# Reshaping a Minibinder Against a UspA Domain-Containing Protein

The target is a UspA domain-containing protein from Desulfarculaceae, with this sequence: MLWNQVLLAYDNSQQALRAVEYVGQMFARVDNVKVIIFGVYDKVPEHDMEGTVFTDQVRARISVLERDREKGREGLEEAKKMLLRKGFGDEQVKVKYVEKKKSVAKDIIDEVKTGGYGTVVMGRKGVSNLAGMLFGSVSSGVIGNLVGATICVVE

The baseline at the outset is an 82-residue minibinder: MIKVYIIHNFEKDPDSDKFLEKIELIMYGILPKFNLDPKIEKKDKLTFVLSFPFIPGADDSVNKEAPEFFLKVLKENEEISK

This is the structural model for those sequences.
């Protein structure tokens, strides 16, 4: 895995924005850096899934999920623009937005291994359930299970 | 200031004394110029945790030494992982 191939996990949180800024500042002068801005979205149920009758509550929930998915994609593109404004070339920064297959943490780990990313950058999110650690469920899952790459967690 | 945690779970048991010595040399070469306070913590044989304060949005001159330190740590983690 290569230190200058960076996976930036992004979920539109304030901490993820700080992680984008961190990548922008730390790698701005690394000529051979490649960054993948990686997001994972939940599958949205189709309107006719599980039968012919949906409640108004179910329809409202599906619409919220659809809007959240679309906003997530736009957020990844905005994160790319933030890096371009820091002087990264368009070919140095890619966006990848994928449907969740396992869990967000496991899908991140799979992408790291498949792509050979030696550096993972992510925001700290929420309260950790682990004693002595203050990490969210996604970051805790990556920290606990990813081997052979450096993990950077930005508060 | 906000903290950035740097964690690497090594695939094989690194020479932890040699790794720490290299990281300390990098720190001593950078810290007097920038007044950073990085902390190195070994959780087990296969895990190293670093933390240091980071000022988001700060002028590049204030943060100049932080990129140098960070990139050296990343490169050293890769070398040990080989």
């Amino acid at each position: 895995m290569l230190w200058n191939q960076v996976l930036l996990a992004y979920d539109n949180s304030q901490q993820a924005l700080r992680a984008v800024e961190y990548v922008g500042q730390m790698f701005a002068r690394v000529d051979n850096v490649k960054v993948i801005i990686f997001g994972v979205y939940d599958k949205v149920p189709e309107h006719d899934m599980e039968g012919t009758v949906f409640t108004d509550q179910v329809r409202a929930r599906i619409s919220v999920l659809e809007r959240d998915r679309e906003k997530g994609r736009e957020g990844l593109e905005e994160a790319k623009k933030m890096l371009l404004r820091k002087g990264f070339g368009d070919e140095q920064v890619k966006v990848k937005y994928v449907e969740k297959k396992k869990s967000v943490a496991k899908d991140i780990i799979d992408e790291v291994k498949t792509g050979g990313y030696g550096t993972v950058v992510m925001g700290r999110k929420g309260v950790s359930n682990l004693a002595g650690m203050l990490f969210g469920s996604v970051s805790s899952g990556v920290i606990g299970n990813l081997v052979g790459a450096t993990i950077c967690v930005v508060e | 200031m906000i903290k950035v945690y740097i964690i690497h779970n090594f695939e094989k048991d690194p020479d932890s004394d040699k790794f720490l010595e290299k990281i300390e040399l990098i720190m001593y070469g950078i810290l007097p110029k920038f007044n950073l306070d990085p902390k190195i913590e070994k959780k087990d044989k296969l895990t190293f945790v670093l933390s240091f304060p980071f000022i988001p949005g700060a002028d590049d001159s204030v943060n100049k030494e932080a990129p140098e330190f960070f990139l050296k740590v990343l490169k050293e983690n890769e070398e040990i992982s080989k």

All structures and outcomes here are computed predictions of interface quality, with no experimental backing.

## 1. p.Glu78Leu

Problem: Glu78 sits in the binder's helix 2. It packs against the target's Leu2 and Trp3, and its side chain hydrogen-bonds to the backbone of Trp3. What happens when a greasy leucine takes its place?

Solution: Predicted affinity decreases sharply, so the baseline stays as it was. Leu78 makes no lasting contact with the target. Gln25 picks up new hydrogen bonds from the binder's Ala58 and Asp60, but Phe54 loses Met26 and Phe70 loses Tyr22. A likely reason is that leucine cannot replace the hydrogen bond glutamate makes.

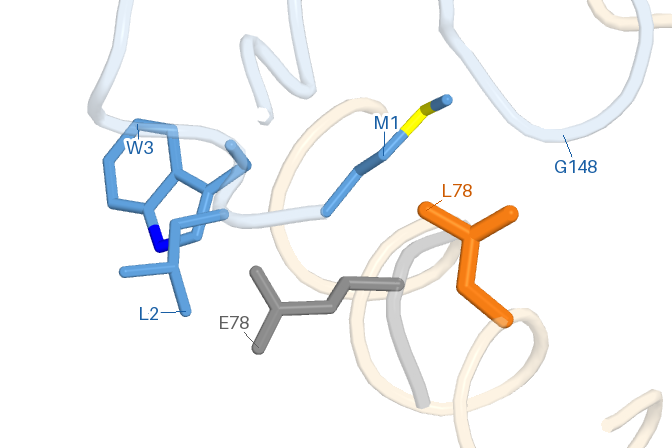
Close-up of p.Glu78Leu, with the old side chain in gray, the new one in orange, and the target's Met1, Leu2, Trp3 and Gly148 in blue. These views use one predicted model apiece and draw its polar contacts as dashes; the discussion ignores those that don't recur across predictions.

## 2. p.Tyr5Asp

Problem: Tyr5, on the binder's strand 1, packs against Phe135 and Glu155 of the target, while its backbone pairs with that of Val153. Can a small, negatively charged side chain serve here?

Solution: This variant is expected to be a stronger binder, and it becomes the new baseline. The backbone pairing with Val153 survives, but the aromatic packing is gone and Asp5 lies near Glu155, which carries the same charge. These contacts do not explain the gain.

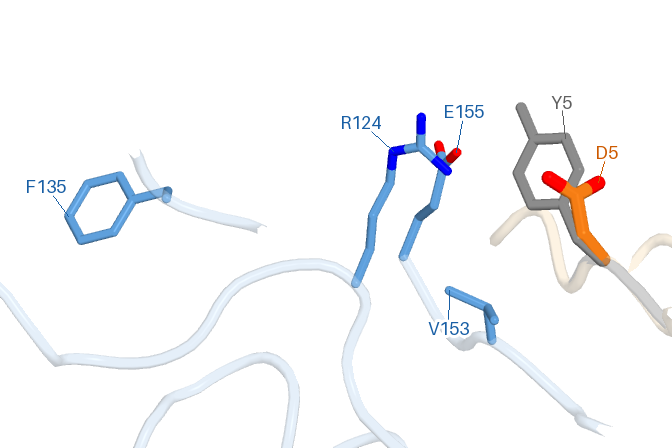
Close-up of p.Tyr5Asp, with the target's Arg124, Phe135, Val153 and Glu155.

## 3. p.Asn63Tyr

Problem: In the baseline, Asn63 on helix 2 makes only marginal contact with the target's Gln25. Would a large aromatic ring use the space better?

Solution: Predicted affinity decreases, and the mutation is not kept. Tyr63 does find a partner, packing against the target's Met26, yet this added contact brings no predicted benefit. Perhaps a compact polar side chain simply suits the neighbourhood of Gln25 better than a bulky ring.

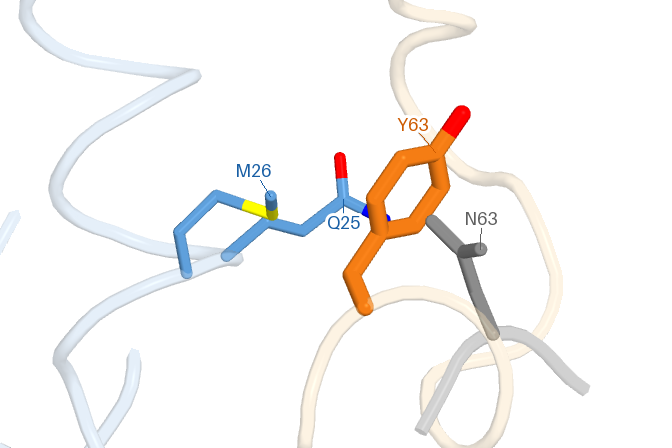
Close-up of p.Asn63Tyr, the old binder laid onto the new pose, with the target's Gln25 and Met26.

## 4. p.Phe70Leu

Problem: Phe70 on helix 2 reaches four target residues: Tyr22, Met26, Phe27 and Cys152. Is a smaller hydrophobic side chain enough?

Solution: The leucine variant is expected to be a weaker binder, so Phe70 stays. Leu70 still packs against Tyr22, Met26 and Phe27 but no longer reaches Cys152. Elsewhere, the binder's Asp60 gains a salt bridge with Arg29 and Ala66 now touches Met26, without rescuing the prediction. The likely cause is size: leucine fills less of this greasy patch than phenylalanine.

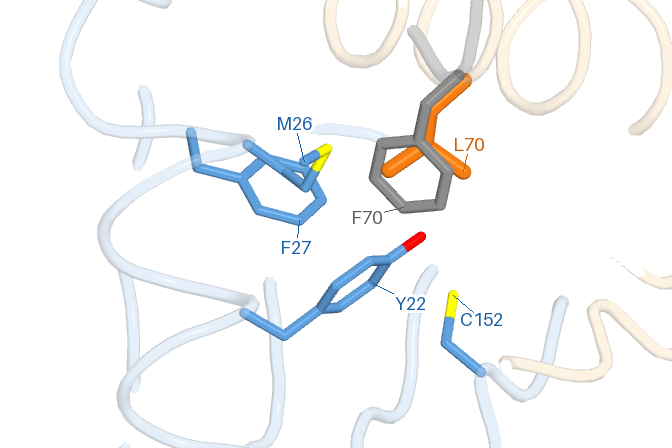
Close-up of p.Phe70Leu, with the target's Tyr22, Met26, Phe27 and Cys152.

## 5. p.Lys3Ser + p.Glu68Ile

Problem: Lys3, in a loop before strand 1, packs against the target's Glu155 and pairs with it through the backbone. Glu68, on helix 2, has no lasting target contact. What if the first is trimmed to serine and the second made hydrophobic?

Solution: Predicted affinity decreases, and the baseline is unchanged. Ser3 keeps the backbone pairing but loses the packing, while Ile68 gains contact with the target's Trp3 and Met26. Farther off, Phe54 loses Met26 and Phe70 loses Tyr22. Because the two mutations arrive together, this variant cannot say which one does the harm.

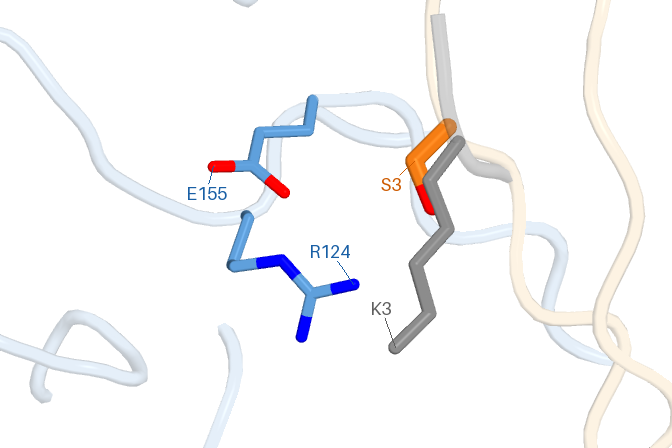
Close-up of p.Lys3Ser, with the target's Arg124 and Glu155.

## 6. p.Asn77Ser

Problem: Asn77 on helix 2 hydrogen-bonds to the target's Thr150. Can serine, also polar but shorter, do the same job?

Solution: It is expected to be a weaker binder, and Asn77 remains. Ser77 hardly meets Thr150, and the binder's His8 also loses its hydrogen bond to that residue's backbone. Serine is probably too short to keep up the contact.

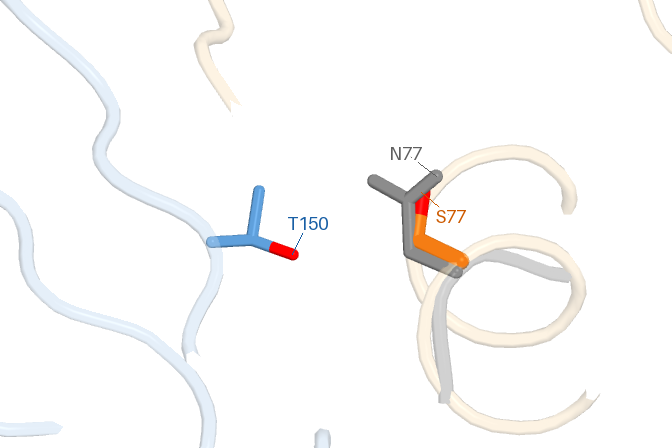
Close-up of p.Asn77Ser, with the target's Thr150.

## 7. p.Ile7Arg

Problem: Ile7, on strand 1, packs against the target's Ile143, and its backbone pairs with Ile151. Does this position accept a long, charged side chain?

Solution: Predicted affinity drops by a large margin, so the mutation is dropped. Arg7 retains the backbone pairing and touches both Phe135 and Ile143, so contact as such is not missing. The probable trouble is a positive charge placed against hydrophobic neighbours. Two contacts elsewhere also vanish: Ile2 with Glu155, and Phe54 with Glu21.

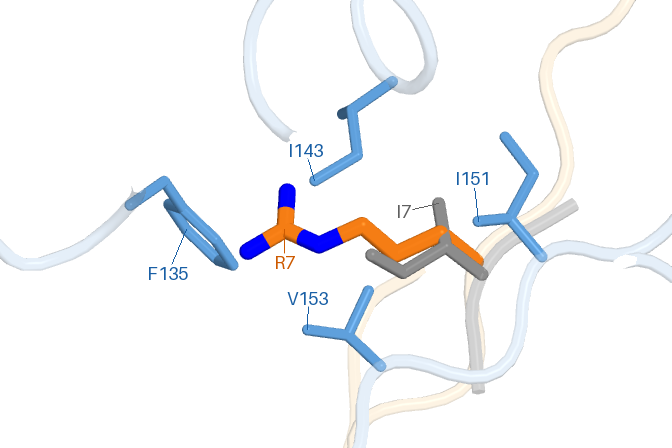
Close-up of p.Ile7Arg, with the target's Phe135, Ile143, Ile151 and Val153.

## 8. p.Phe54His

Problem: Phe54 is a loop residue packed against Glu21, Tyr22, Gln25 and Met26 of the target. Could histidine, a smaller and more polar ring, hold the same spot?

Solution: No; this variant is expected to be a much weaker binder, and the baseline keeps Phe54. His54 has no lasting contact with the target. Ile2 also comes away from Arg18 and Glu155, and Phe70 from Tyr22. Histidine likely offers too little hydrophobic surface here.

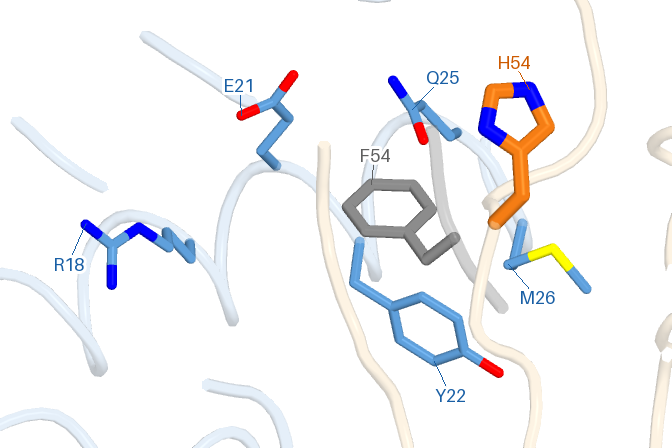
Close-up of p.Phe54His, with the target's Arg18, Glu21, Tyr22, Gln25 and Met26.

## 9. p.Pro67Asn + p.Glu79Lys

Problem: Pro67, on helix 2, packs against the target's Met26. Glu79, on the same helix, has no lasting target contact. What does a polar side chain at 67, combined with a reversed charge at 79, do?

Solution: Predicted affinity increases, and both mutations enter the baseline. Asn67 still packs against Met26 and adds a side-chain hydrogen bond to the backbone of Gln25; Lys79 remains without target contact. Phe54 loses Met26 along the way. The new hydrogen bond is a plausible contributor, but the two mutations are never separated, so neither earns the credit alone.

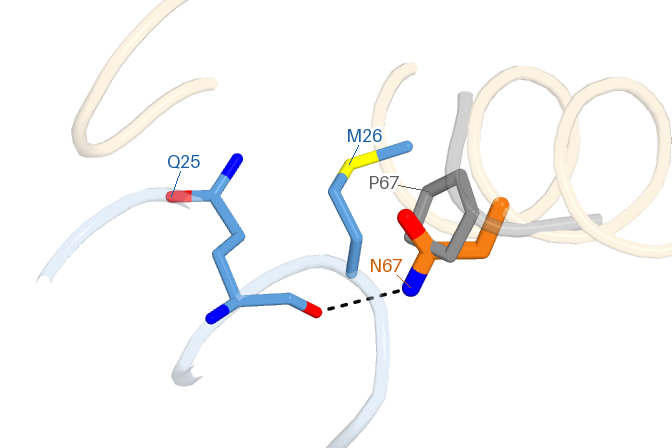
Close-up of p.Pro67Asn, with the target's Gln25 and Met26.

## 10. p.Lys75Trp

Problem: Lys75 on helix 2 packs against the target's Trp3. Might tryptophan make more of an aromatic neighbour?

Solution: Predicted affinity is essentially unchanged, and the baseline keeps lysine. Trp75 only grazes Trp3, so the larger ring does not turn into firmer packing. The position seems tolerant of either side chain.

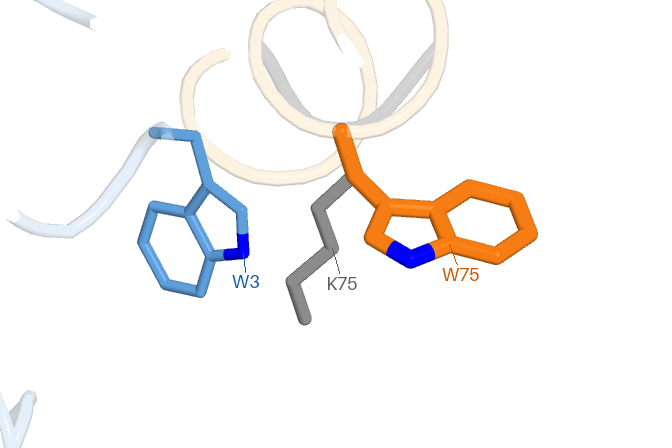
Close-up of p.Lys75Trp, with the target's Trp3.

## 11. p.Phe54Lys

Problem: In the current baseline, loop residue Phe54 packs against the target's Glu21, Tyr22 and Gln25. With an acidic residue among these neighbours, can lysine substitute?

Solution: The lysine variant is expected to be a far weaker binder and is set aside. Lys54 makes no lasting contact, not even with Glu21. Ile2 loses Arg18 and Glu155, and Ile6 loses Cys152, though Val4 gains Cys152. As with histidine, the loss of a large hydrophobic ring is the likely reason.

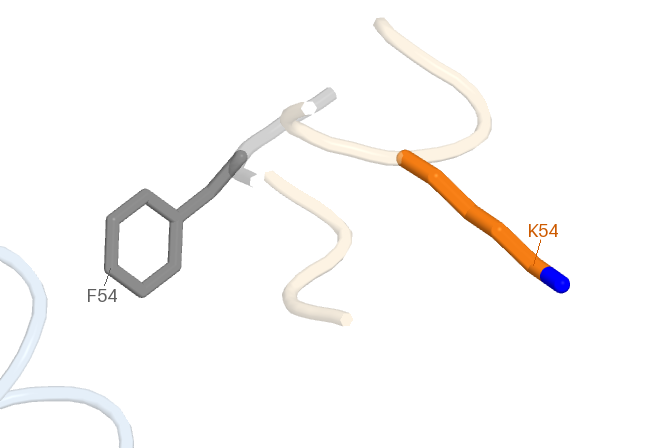
Close-up of p.Phe54Lys, the old binder laid onto the new pose, with no target residue close enough to be drawn.

## 12. p.Ser61Glu

Problem: Ser61, on helix 2, has no lasting contact with the target. Does adding a negative charge here matter?

Solution: Predicted affinity increases, and Glu61 joins the baseline. The new side chain makes no lasting target contact either, so the interface offers no explanation for the gain.

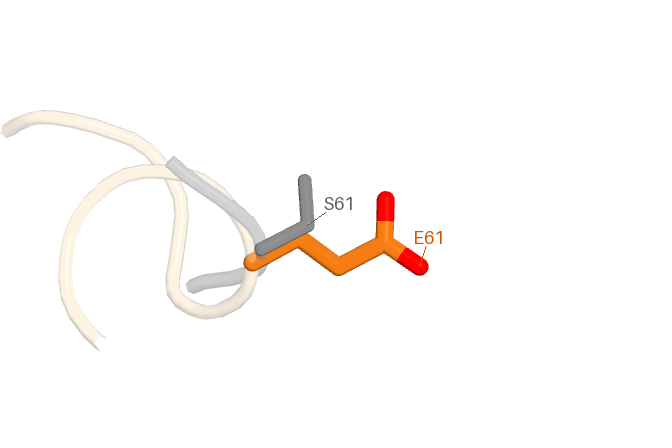
Close-up of p.Ser61Glu, with no target residue close enough to be drawn.

## 13. p.Lys3Ser

Problem: Lys3 returns, this time on its own. It packs against the target's Glu155 and pairs with it through the backbone. What does serine do without a second mutation?

Solution: Predicted affinity falls steeply, so Lys3 stays. Ser3 keeps both the backbone pairing and some packing against Glu155, so the contacts look alike. What has gone is lysine's positive charge beside an acidic residue, which may account for the drop.

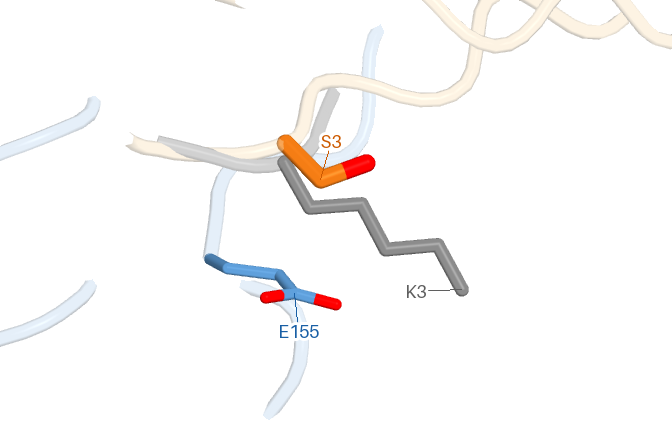
Close-up of p.Lys3Ser, with the target's Glu155.

## 14. p.Pro38Ile + p.Asn63Tyr

Problem: Pro38 lies in a loop without lasting target contact. Asn63 now both packs against and hydrogen-bonds to the target's Gln25. How does tyrosine at 63 fare in this baseline, alongside isoleucine at 38?

Solution: The pair is expected to be a weaker binder, and neither mutation is kept. Tyr63 shifts to Met26 and gives up Gln25, while Asn67 loses its hydrogen bond to the Gln25 backbone. Ile38 touches nothing on the target. Tyr63 was also unfavourable alone, in an earlier baseline, but the effect of Ile38 remains unresolved.

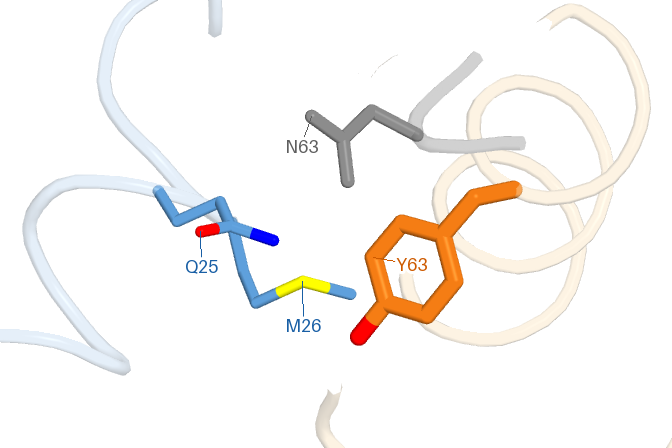
Close-up of p.Asn63Tyr, with the target's Gln25 and Met26.

## 15. p.Asn9Phe

Problem: Asn9, on strand 1, uses its side chain to hydrogen-bond to the backbones of Ile143 and Leu146. It also packs against Val147 and pairs through its backbone with Gly148. Can an aromatic ring compensate for the polar group?

Solution: Predicted affinity decreases greatly, and asparagine remains. Phe9 keeps Val147 and the pairing with Gly148, but both side-chain hydrogen bonds disappear. Phenylalanine's side chain cannot form them, which is the likely reason.

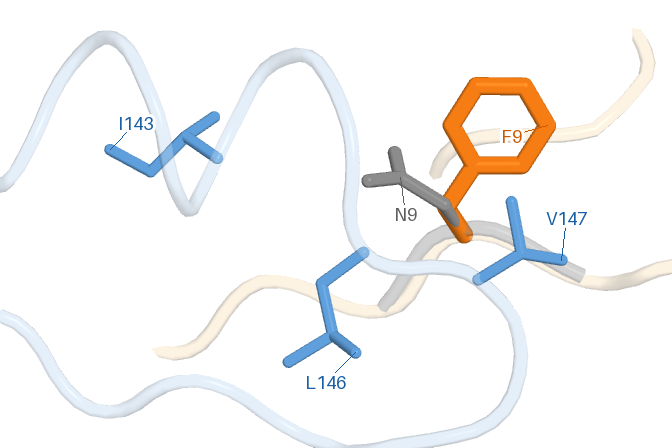
Close-up of p.Asn9Phe, with the target's Ile143, Leu146 and Val147.

## 16. p.Gly57Leu

Problem: Gly57 is a loop residue whose backbone hydrogen-bonds to the target's Gln25. Is there room to add a hydrophobic side chain?

Solution: This variant is expected to be a much weaker binder, so the baseline retains glycine. Leu57 packs against Glu21, but its hydrogen bond to Gln25 is lost, as is the one from Ile55's backbone. Phe54 also leaves Glu21. The added bulk probably disturbs this loop.

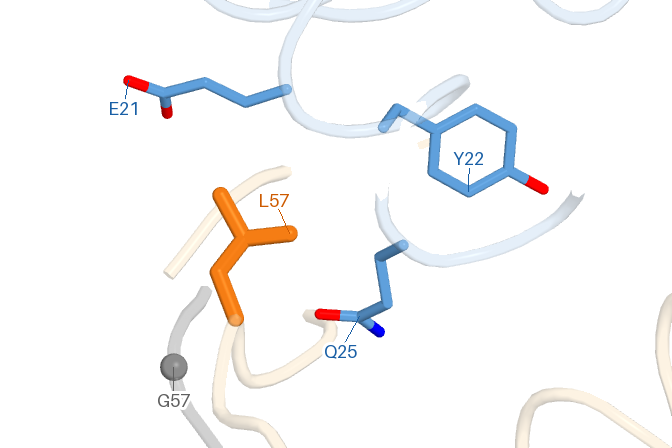
Close-up of p.Gly57Leu, with the target's Glu21, Tyr22 and Gln25.

## The final design

The best design is the last baseline, carrying p.Tyr5Asp + p.Ser61Glu + p.Pro67Asn + p.Glu79Lys. It is predicted to bind far better than the starting design, and its modelled interface is confident. In this model Asp5 forms a salt bridge with the target's Arg124, which may help it. The final sequence is: MIKVDIIHNFEKDPDSDKFLEKIELIMYGILPKFNLDPKIEKKDKLTFVLSFPFIPGADDEVNKEANEFFLKVLKENEKISK

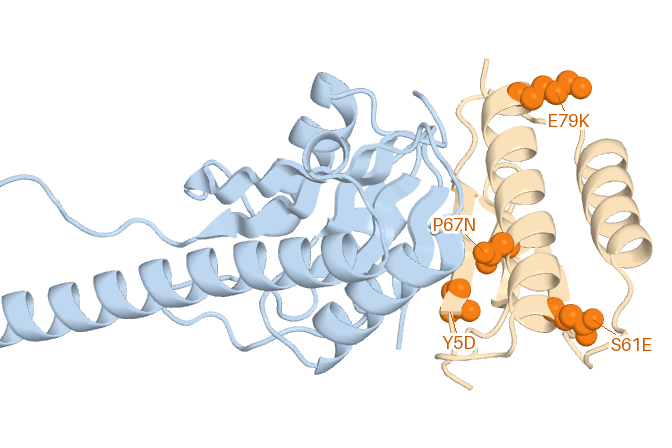
The whole final complex, with the target in pale blue, the binder in pale orange, and the side chains that differ from the start as orange spheres.

## What this target wants from a binder

The predictions favor a strand that pairs with the target's edge from Ile151 to Glu155. Along it, they favor hydrophobic Ile7 near Ile143, Asn9 for the backbones of Ile143 and Leu146, and a positive charge at position 3 beside Glu155. Asp5 is favored over tyrosine.

Around the target's Tyr22, Gln25 and Met26, the predictions favor full-sized phenylalanines at 54 and 70, glycine at 57, and asparagine at 63. Asn67 looks promising, though it was only tried together with Lys79. Near Trp3 and Thr150, they favor Glu78 and Asn77, while position 75 appears forgiving.

What to avoid is polar or charged replacements for Phe54, charge at Ile7, greasy replacements for Asn9 or Glu78, and bulk at Gly57. New contact alone is a poor guide: Tyr63, Arg7 and Leu57 all touch the target and still fare worse, while Glu61 helps in the predictions without touching it.